# Replacements in a minibinder against a DUF2750 protein

The surface this binder covers lies on a DUF2750 domain-containing protein from Ferrimonas sediminum and combines exposed strands, acidic side chains and hydrophobic patches. The 66-residue minibinder lays an extended strand along it, with two helices making further contacts.

Target sequence: MLKTAYKFVRFGYGDGLLLYSAGNSPLEMYTMSLTQEQIDNFYRQTSKERFAQFLEQVAEHKTLWTLANEQGCVLVDTGEEQCLLLWPHQDLAESWATEEYAGCQPMGIPLDDFLDKWVPGLANDGYDVALVPTRAGEGEVMSAKELAVELQGE

Starting binder: QISPSEKRKRRGRFRAVKQISFMSTADFLIQLIYSLLEKLKNGNATDEDLKKLFKYIEKLIEILSQ

Predicted complex (target, then binder):
């Protein structure tokens, strides 16, 4: 019989409190479903704080998440560039898929595939990435090559 | 270290413009199916998700039968 214990952990500067299950390890709960409070706390952070957490979580869990339908992964126009949207967790991407994006679903991209296939493809086609944007359209934007540098920790 | 000029902060509503993929159609469908199966495993799948799951499985079988 497995017992689940919960611990409260702070993430980042002045961040909110994240809940995780302490089943076999804290990381198991973080890779599972997020509560609505965890999602809200994540989006309450600044774009820089969200990006820092994106880097940490992708380095740990080795998966990026985007939004897709059967036609492909969604590109958005930010006014200056066209971007692939990226999240560090399925539930964060899912929470973003409302209104005109309600027909989309999260799609996982293994980190190795992102670095080997997506970064060259995005760079060749002239697309950037938008990291963990809010539905209000606030987020950090960079080239896929720059994101690759960040993810590999130079 | 990333230079500050490489990171851009954007504000304002993003507009969907198109879809892309850097995968074969079969590999793309497989990834969509995996993502839906993860929702199902976690008890988070809706009826619409189940409809998508069966549609994508049928499409994948069609492709692999060619």
């Amino acid at each position: 019989m497995l017992k689940t214990a919960y611990k409260f952990v702070r993430f980042g500067y002045g961040d909110g409190l994240l809940l995780y299950s302490a089943g076999n390890s804290p990381l198991e709960m973080y890779t599972m479903s997020l509560t609505q409070e965890q999602i809200d706390n994540f989006y309450r952070q600044t774009s820089k704080e969200r990006f820092a957490q994106f880097l940490e979580q992708v380095a740990e869990h080795k998966t990026l998440w985007t939004l897709a339908n059967e036609q492909g992964c969604v590109l958005v126009d930010t006014g200056e560039e066209q971007c692939l949207l990226l999240w560090p967790h399925q539930d964060l991407a899912e929470s973003w898929a409302t209104e005109e994006y309600a027909g989309c679903q999260p799609m996982g991209i293994p980190l190795d595939d992102f670095l080997d296939k997506w970064v060259p493809g995005l760079a060749n086609d002239g697309y950037d990435v938008a990291l963990v944007p809010t539905r209000a359209g606030e987020g950090e934007v960079m080239s896929a090559k720059e994101l690759a540098v960040e993810l590999q920790g130079e | 270290q990333i230079s500050p000029s490489e990171k851009r902060k954007r504000r304002g509503r993003f507009r969907a413009v198109k879809q892309i993929s850097f995968m074969s159609t079969a590999d793309f469908l497989i990834q969509l199916i995996y993502s839906l199966l993860e929702k199902l495993k976690n008890g988070n799948a809706t009826d619409e998700d189940l409809k998508k799951l069966f549609k994508y499985i049928e499409k994948l079988i069609e492709i692999l039968s060619q």

All structures and binding outcomes here are computational predictions, and none has been measured. Each variant is made from the incumbent, the best design so far, and compared with it. Replaced residues belong to the binder, and the partners they touch belong to the target.

## L32I

Binder L32, in the first helix, rests against target Q105 and M107, and its backbone hydrogen-bonds to Q105. How does its isomer isoleucine compare?

The variant ranks worse. I32 keeps only the packing against Q105. Branching closer to the backbone probably gives it a poorer shape for this site.

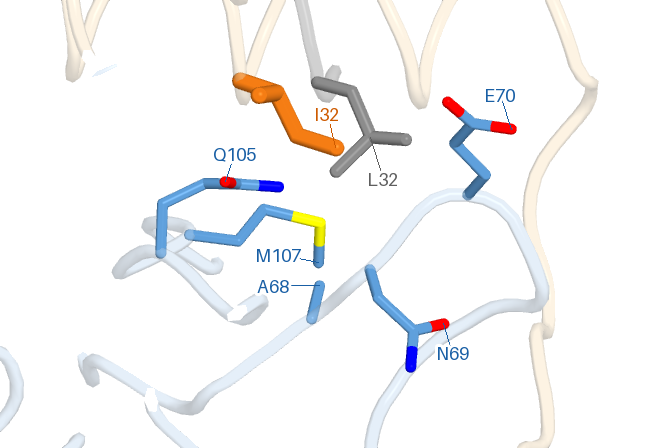
L32I near target Q105 and M107, with the old side chain gray, the new one orange and target residues blue. In every panel, a dashed line is a polar contact in that particular model; the text counts only contacts that most of the models share.

## Q1V

The binder's first residue, Q1, has no lasting contact with the target. What does valine do here?

Predicted binding is unchanged. V1 finds no regular partner either, so its chemistry probably matters little.

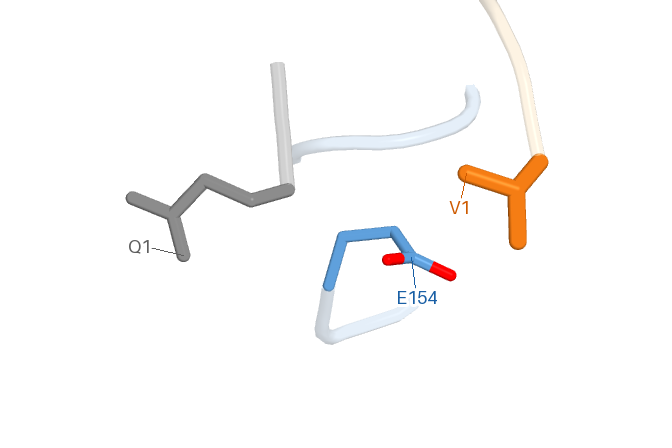
Q1V near target E154, with the old binder laid onto the new pose.

## L32Q

What if polar glutamine takes L32's place against target Q105 and M107?

The replacement is predicted to be deleterious. Q32 hydrogen-bonds to the backbone of P106 but gives up leucine's packing, while binder S35 loses its own bond to P106. New hydrogen bonds elsewhere apparently cannot make up for the lost nonpolar fit.

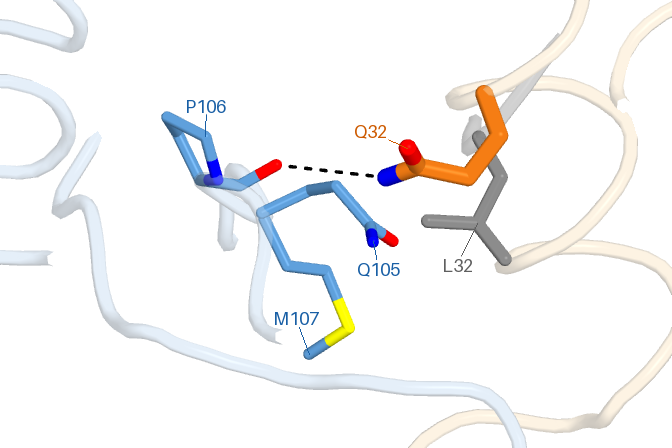
L32Q with target Q105, P106 and M107, the old binder overlaid on the new pose.

## E6I

Binder E6, in the loop before the strand, only grazes target V141, M142 and E146. How does isoleucine fare?

It is predicted to be neutral. I6 leans against E146, and binder G12 gains a backbone bond to target G137, but binder R13 and R15 lose salt bridges. These changes may offset one another.

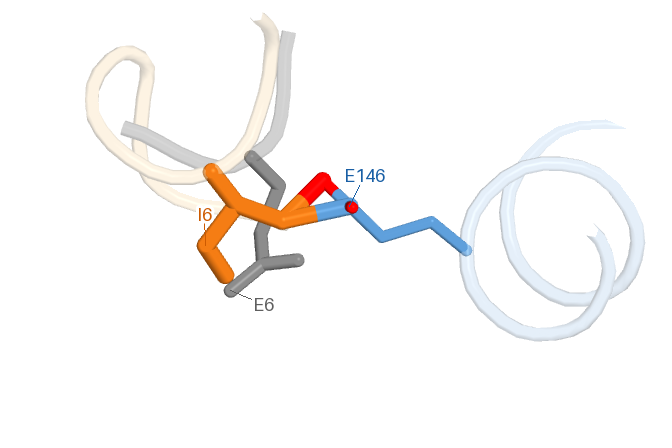
E6I beside target E146.

## K52V

In the second helix, binder K52 hydrogen-bonds to the backbone of target G103. What follows from substituting short, nonpolar valine?

Predicted binding is improved, and this variant becomes the incumbent. V52 settles against Q105, which binder L32 releases. Elsewhere, binder G12 pairs with target G137, and binder Q19 hydrogen-bonds to target N69 and G72. A compact side chain may seat the helix better than flexible lysine does.

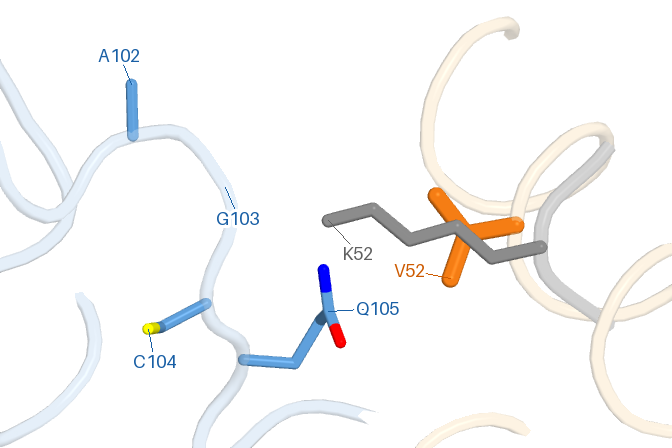
K52V with target A102, G103, C104 and Q105.

## E6L

Binder E6 still just brushes target V141, M142 and E146. What is the effect of leucine?

The ranking holds level. Like isoleucine, L6 touches E146, and a hydrophobic side chain seems to gain little from that acidic partner.

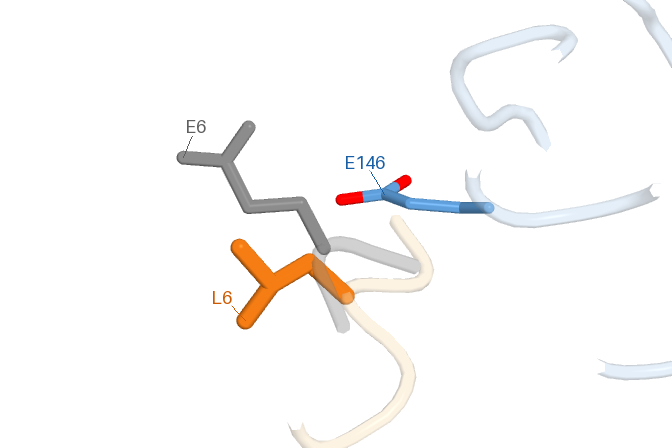
E6L beside target E146.

## R10N

On the strand, binder R10 forms a salt bridge with target E81, lies against T78, E80 and V141, and pairs with the backbone of G139. How does asparagine perform?

The variant ranks far worse. N10 keeps T78 and G139 and hydrogen-bonds to the G137 backbone, but loses E80, E81 and V141. This acidic site likely needs arginine's reach and positive charge.

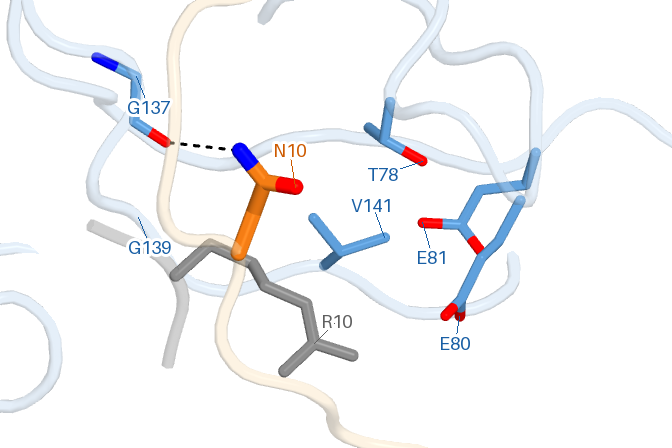
R10N among target T78, E80, E81, G137, G139 and V141.

## R13K

Binder R13, also on the strand, forms salt bridges with target E99 and E100, pairs with the A136 backbone and sits near the like charge of R135. What does lysine change?

The replacement is predicted to be harmless, although K13 makes only glancing contacts. The salt bridges may be worth little, or easing the repulsion from R135 may compensate.

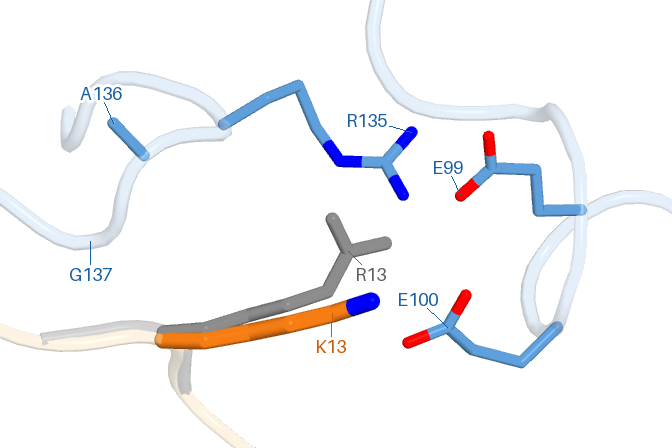
R13K near target E99, E100, R135, A136 and G137.

## Q19N

Just past the strand, binder Q19 lies along target Q71 through V74 and hydrogen-bonds to N69 and the G72 backbone. What happens with asparagine, one carbon shorter?

Predicted binding is reduced. N19 preserves the hydrogen bonds but no longer reaches V74, suggesting that length matters along with the amide.

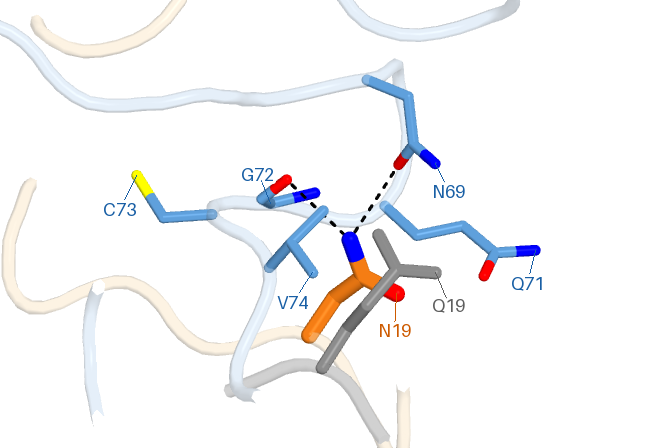
Q19N with target N69 and Q71 through V74.

## Q19G

How does the design respond when glycine removes the Q19 side chain that touches target N69 and Q71 through V74?

It ranks far worse, and the complex cannot be modelled reliably. No new contacts can be assigned, but lost anchoring and a more flexible loop are plausible causes.

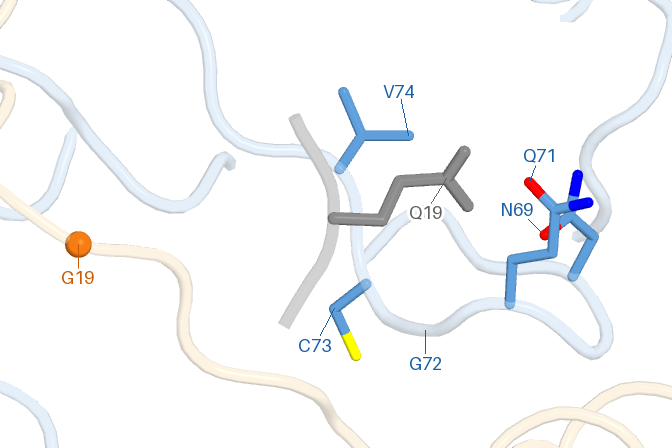
Q19G laid onto the earlier design's pose, near target N69 and Q71 through V74.

## K18R

At the strand's end, binder K18 pairs with the backbone of target L75, touches L75 and Y127, and hydrogen-bonds to Y127. What does arginine do?

The replacement is predicted to be beneficial and joins K52V in the incumbent. The binder repositions: R18 pairs with C73, still touches L75 and hydrogen-bonds to Q82, while binder A16 takes over the L75 pairing. Arginine's broad polar tip may favor this new strand register, which seems to outweigh the salt bridges lost by binder K7 and R8.

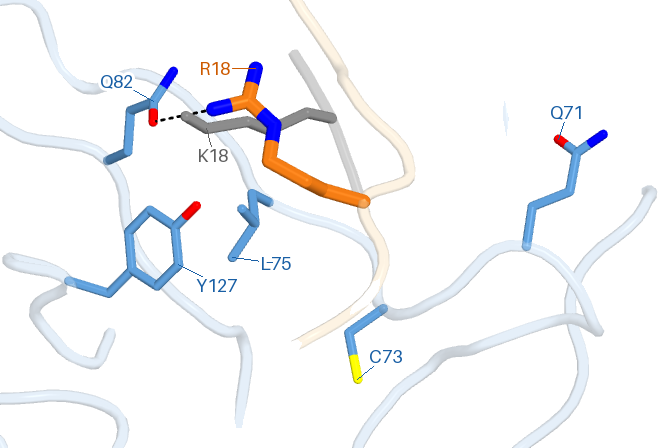
K18R with target Q71, C73, L75, Q82 and Y127.

## Q19L

Binder Q19 now makes a backbone hydrogen bond with target Q71. How does leucine compare?

It is predicted to be harmful. The binder moves, L19 contacts Y127 instead of Q71, and binder I20 leaves target C73. Together with asparagine and glycine, this suggests that glutamine's combination of length and polarity suits the loop.

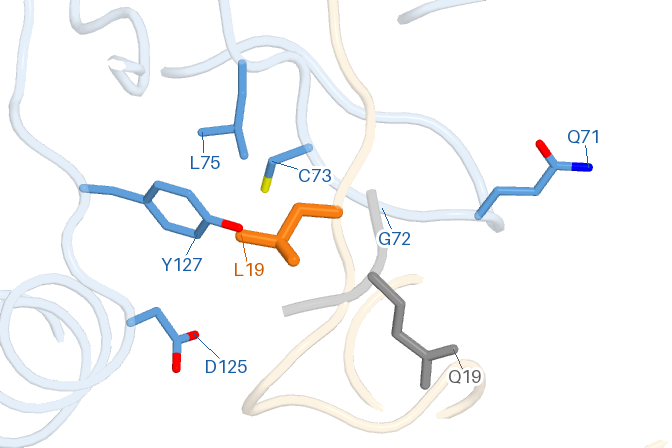
Q19L near target Q71, G72, C73, L75, D125 and Y127.

## F28E

In the first helix, binder F28 covers target A68, G72, C73 and M107. What comes of putting glutamate there?

Predicted binding is sharply reduced. E28 retains only G72, hydrogen-bonding to its backbone, and the binder shifts, undoing the pairing of binder A16 with target L75. A charged group is probably a poor substitute for a ring on this largely nonpolar patch.

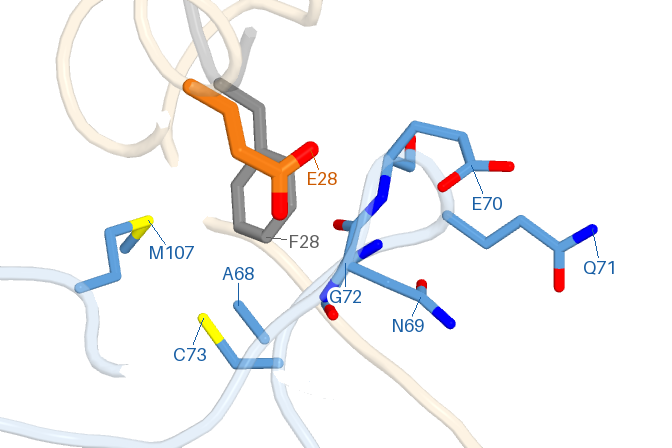
F28E with target A68 through C73 and M107.

## L32F

Binder L32 now sits against target A68, N69 and M107. How does the larger phenylalanine fare?

This variant ranks far worse. F32 keeps those partners and adds Q105, but the binder is displaced, with its Y56 leaving target Q105 and its K59 leaving target E70. The ring may crowd out the second helix. All the replacements here point to a site fitted to leucine's size and shape.

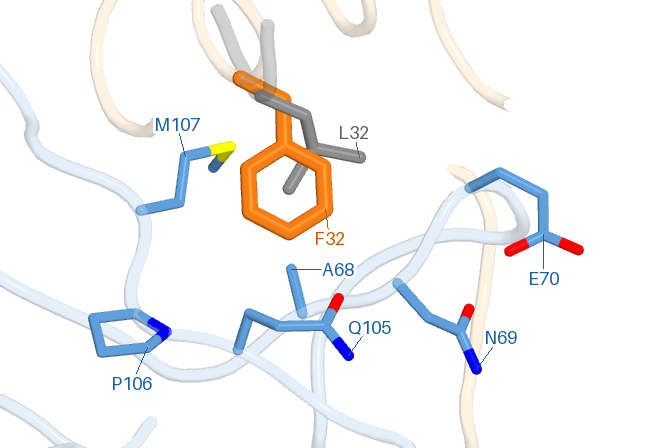
L32F with target A68, N69, E70 and Q105 through M107.

## K59H

Binder K59, in the second helix, lies against target E70. What is the result with histidine?

The change is predicted to be neutral. H59 hardly reaches E70, so that contact probably contributes little.

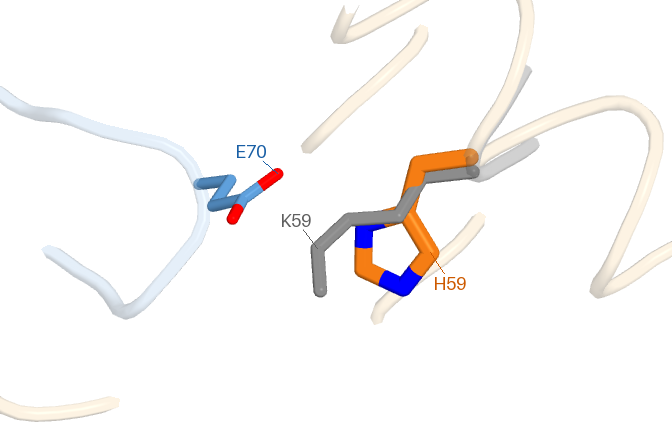
K59H beside target E70.

## R15Q

On the strand, binder R15 rests against target Y101. What does uncharged glutamine do?

Predicted binding stays about the same. Q15 keeps Y101 and adds V76, suggesting that the positive charge is dispensable here.

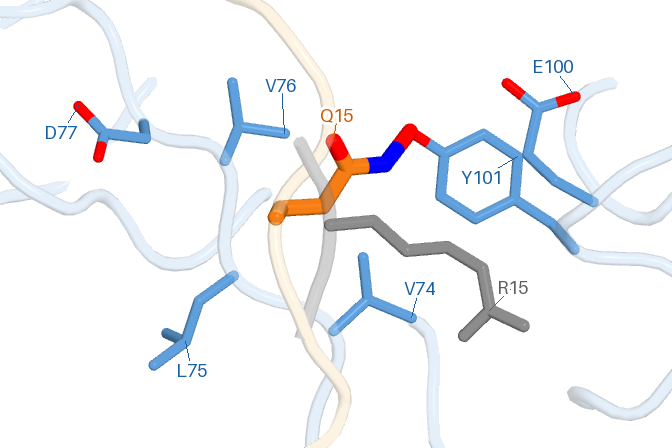
R15Q near target V74 through D77, E100 and Y101.

## I2D

Near the binder's N-terminus, I2 has no consistent target partner. What effect does aspartate have?

The variant ranks alongside the incumbent. D2 also stays clear of the target, which likely explains why the added charge is tolerated.

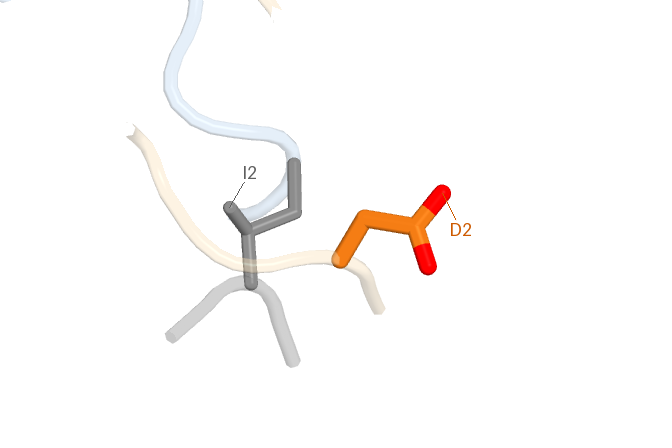
I2D with the old binder laid onto the new pose and no target residue close enough to draw.

## R15M

What if methionine replaces R15, whose partner is still target Y101?

The variant ranks better and becomes the incumbent. The binder resettles, with M15 pairing with the L75 backbone and nestling against L75, V76, D77 and Q82. Binder K7 regains its salt bridge to target E150, although binder R18 loses its bond to target Q82. Since glutamine makes no difference, the gain likely comes from methionine's flexible, nonpolar chain rather than from removing the charge.

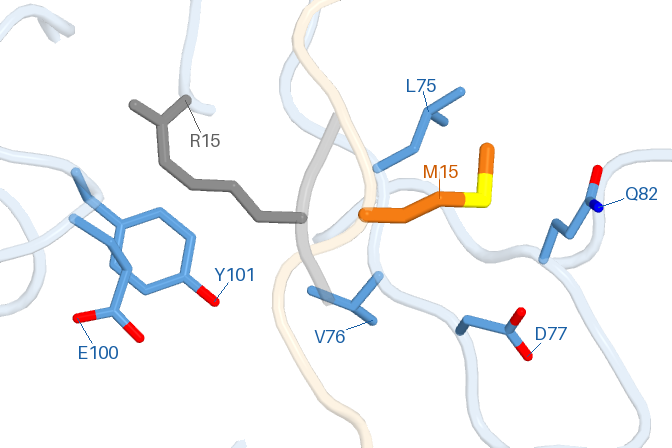
R15M with target L75, V76, D77, Q82, E100 and Y101.

## The resulting design

The best design overall carries K52V+K18R+R15M. It ranks far better than the start, and its interface is predicted with confidence.

Final binder: QISPSEKRKRRGRFMAVRQISFMSTADFLIQLIYSLLEKLKNGNATDEDLKVLFKYIEKLIEILSQ

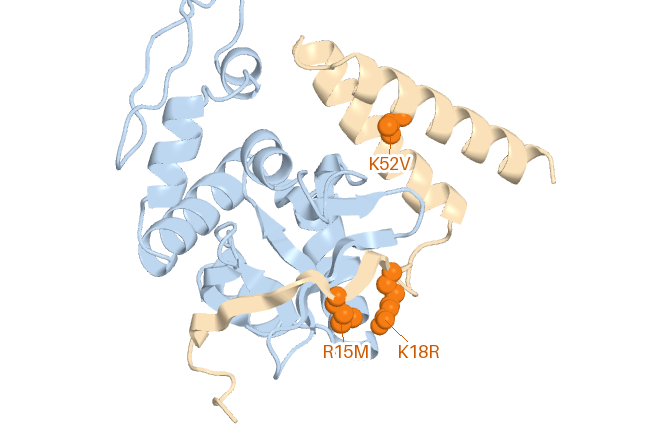
The final complex, with the target pale blue, the binder pale orange and side chains that differ from the start as orange spheres.

## What this target wants from a binder

The predictions favor a strand that pairs with the target backbone along Q71 to D77 and G137 to V141. On that strand, they favor long, positive R10 at target E80 and E81, nonpolar M15 against target L75 and V76, and R18 near target L75 and Y127. Glutamine is preferred at binder position 19. In the helices, they favor aromatic F28 and leucine at 32 over target A68 and M107, with compact V52 against target Q105.

Binder F22 and M23 cover target W118, and binder K7, R8, K9, K39 and K55 form salt bridges, though no variant tests these positions. Binder positions 1, 2, 6, 13 and 59 tolerate the replacements tried without a predicted gain.

The predictions argue against a short, neutral side chain at 10, a shorter or nonpolar one at 19, an acid at 28, and a polar, β-branched or bulkier one at 32.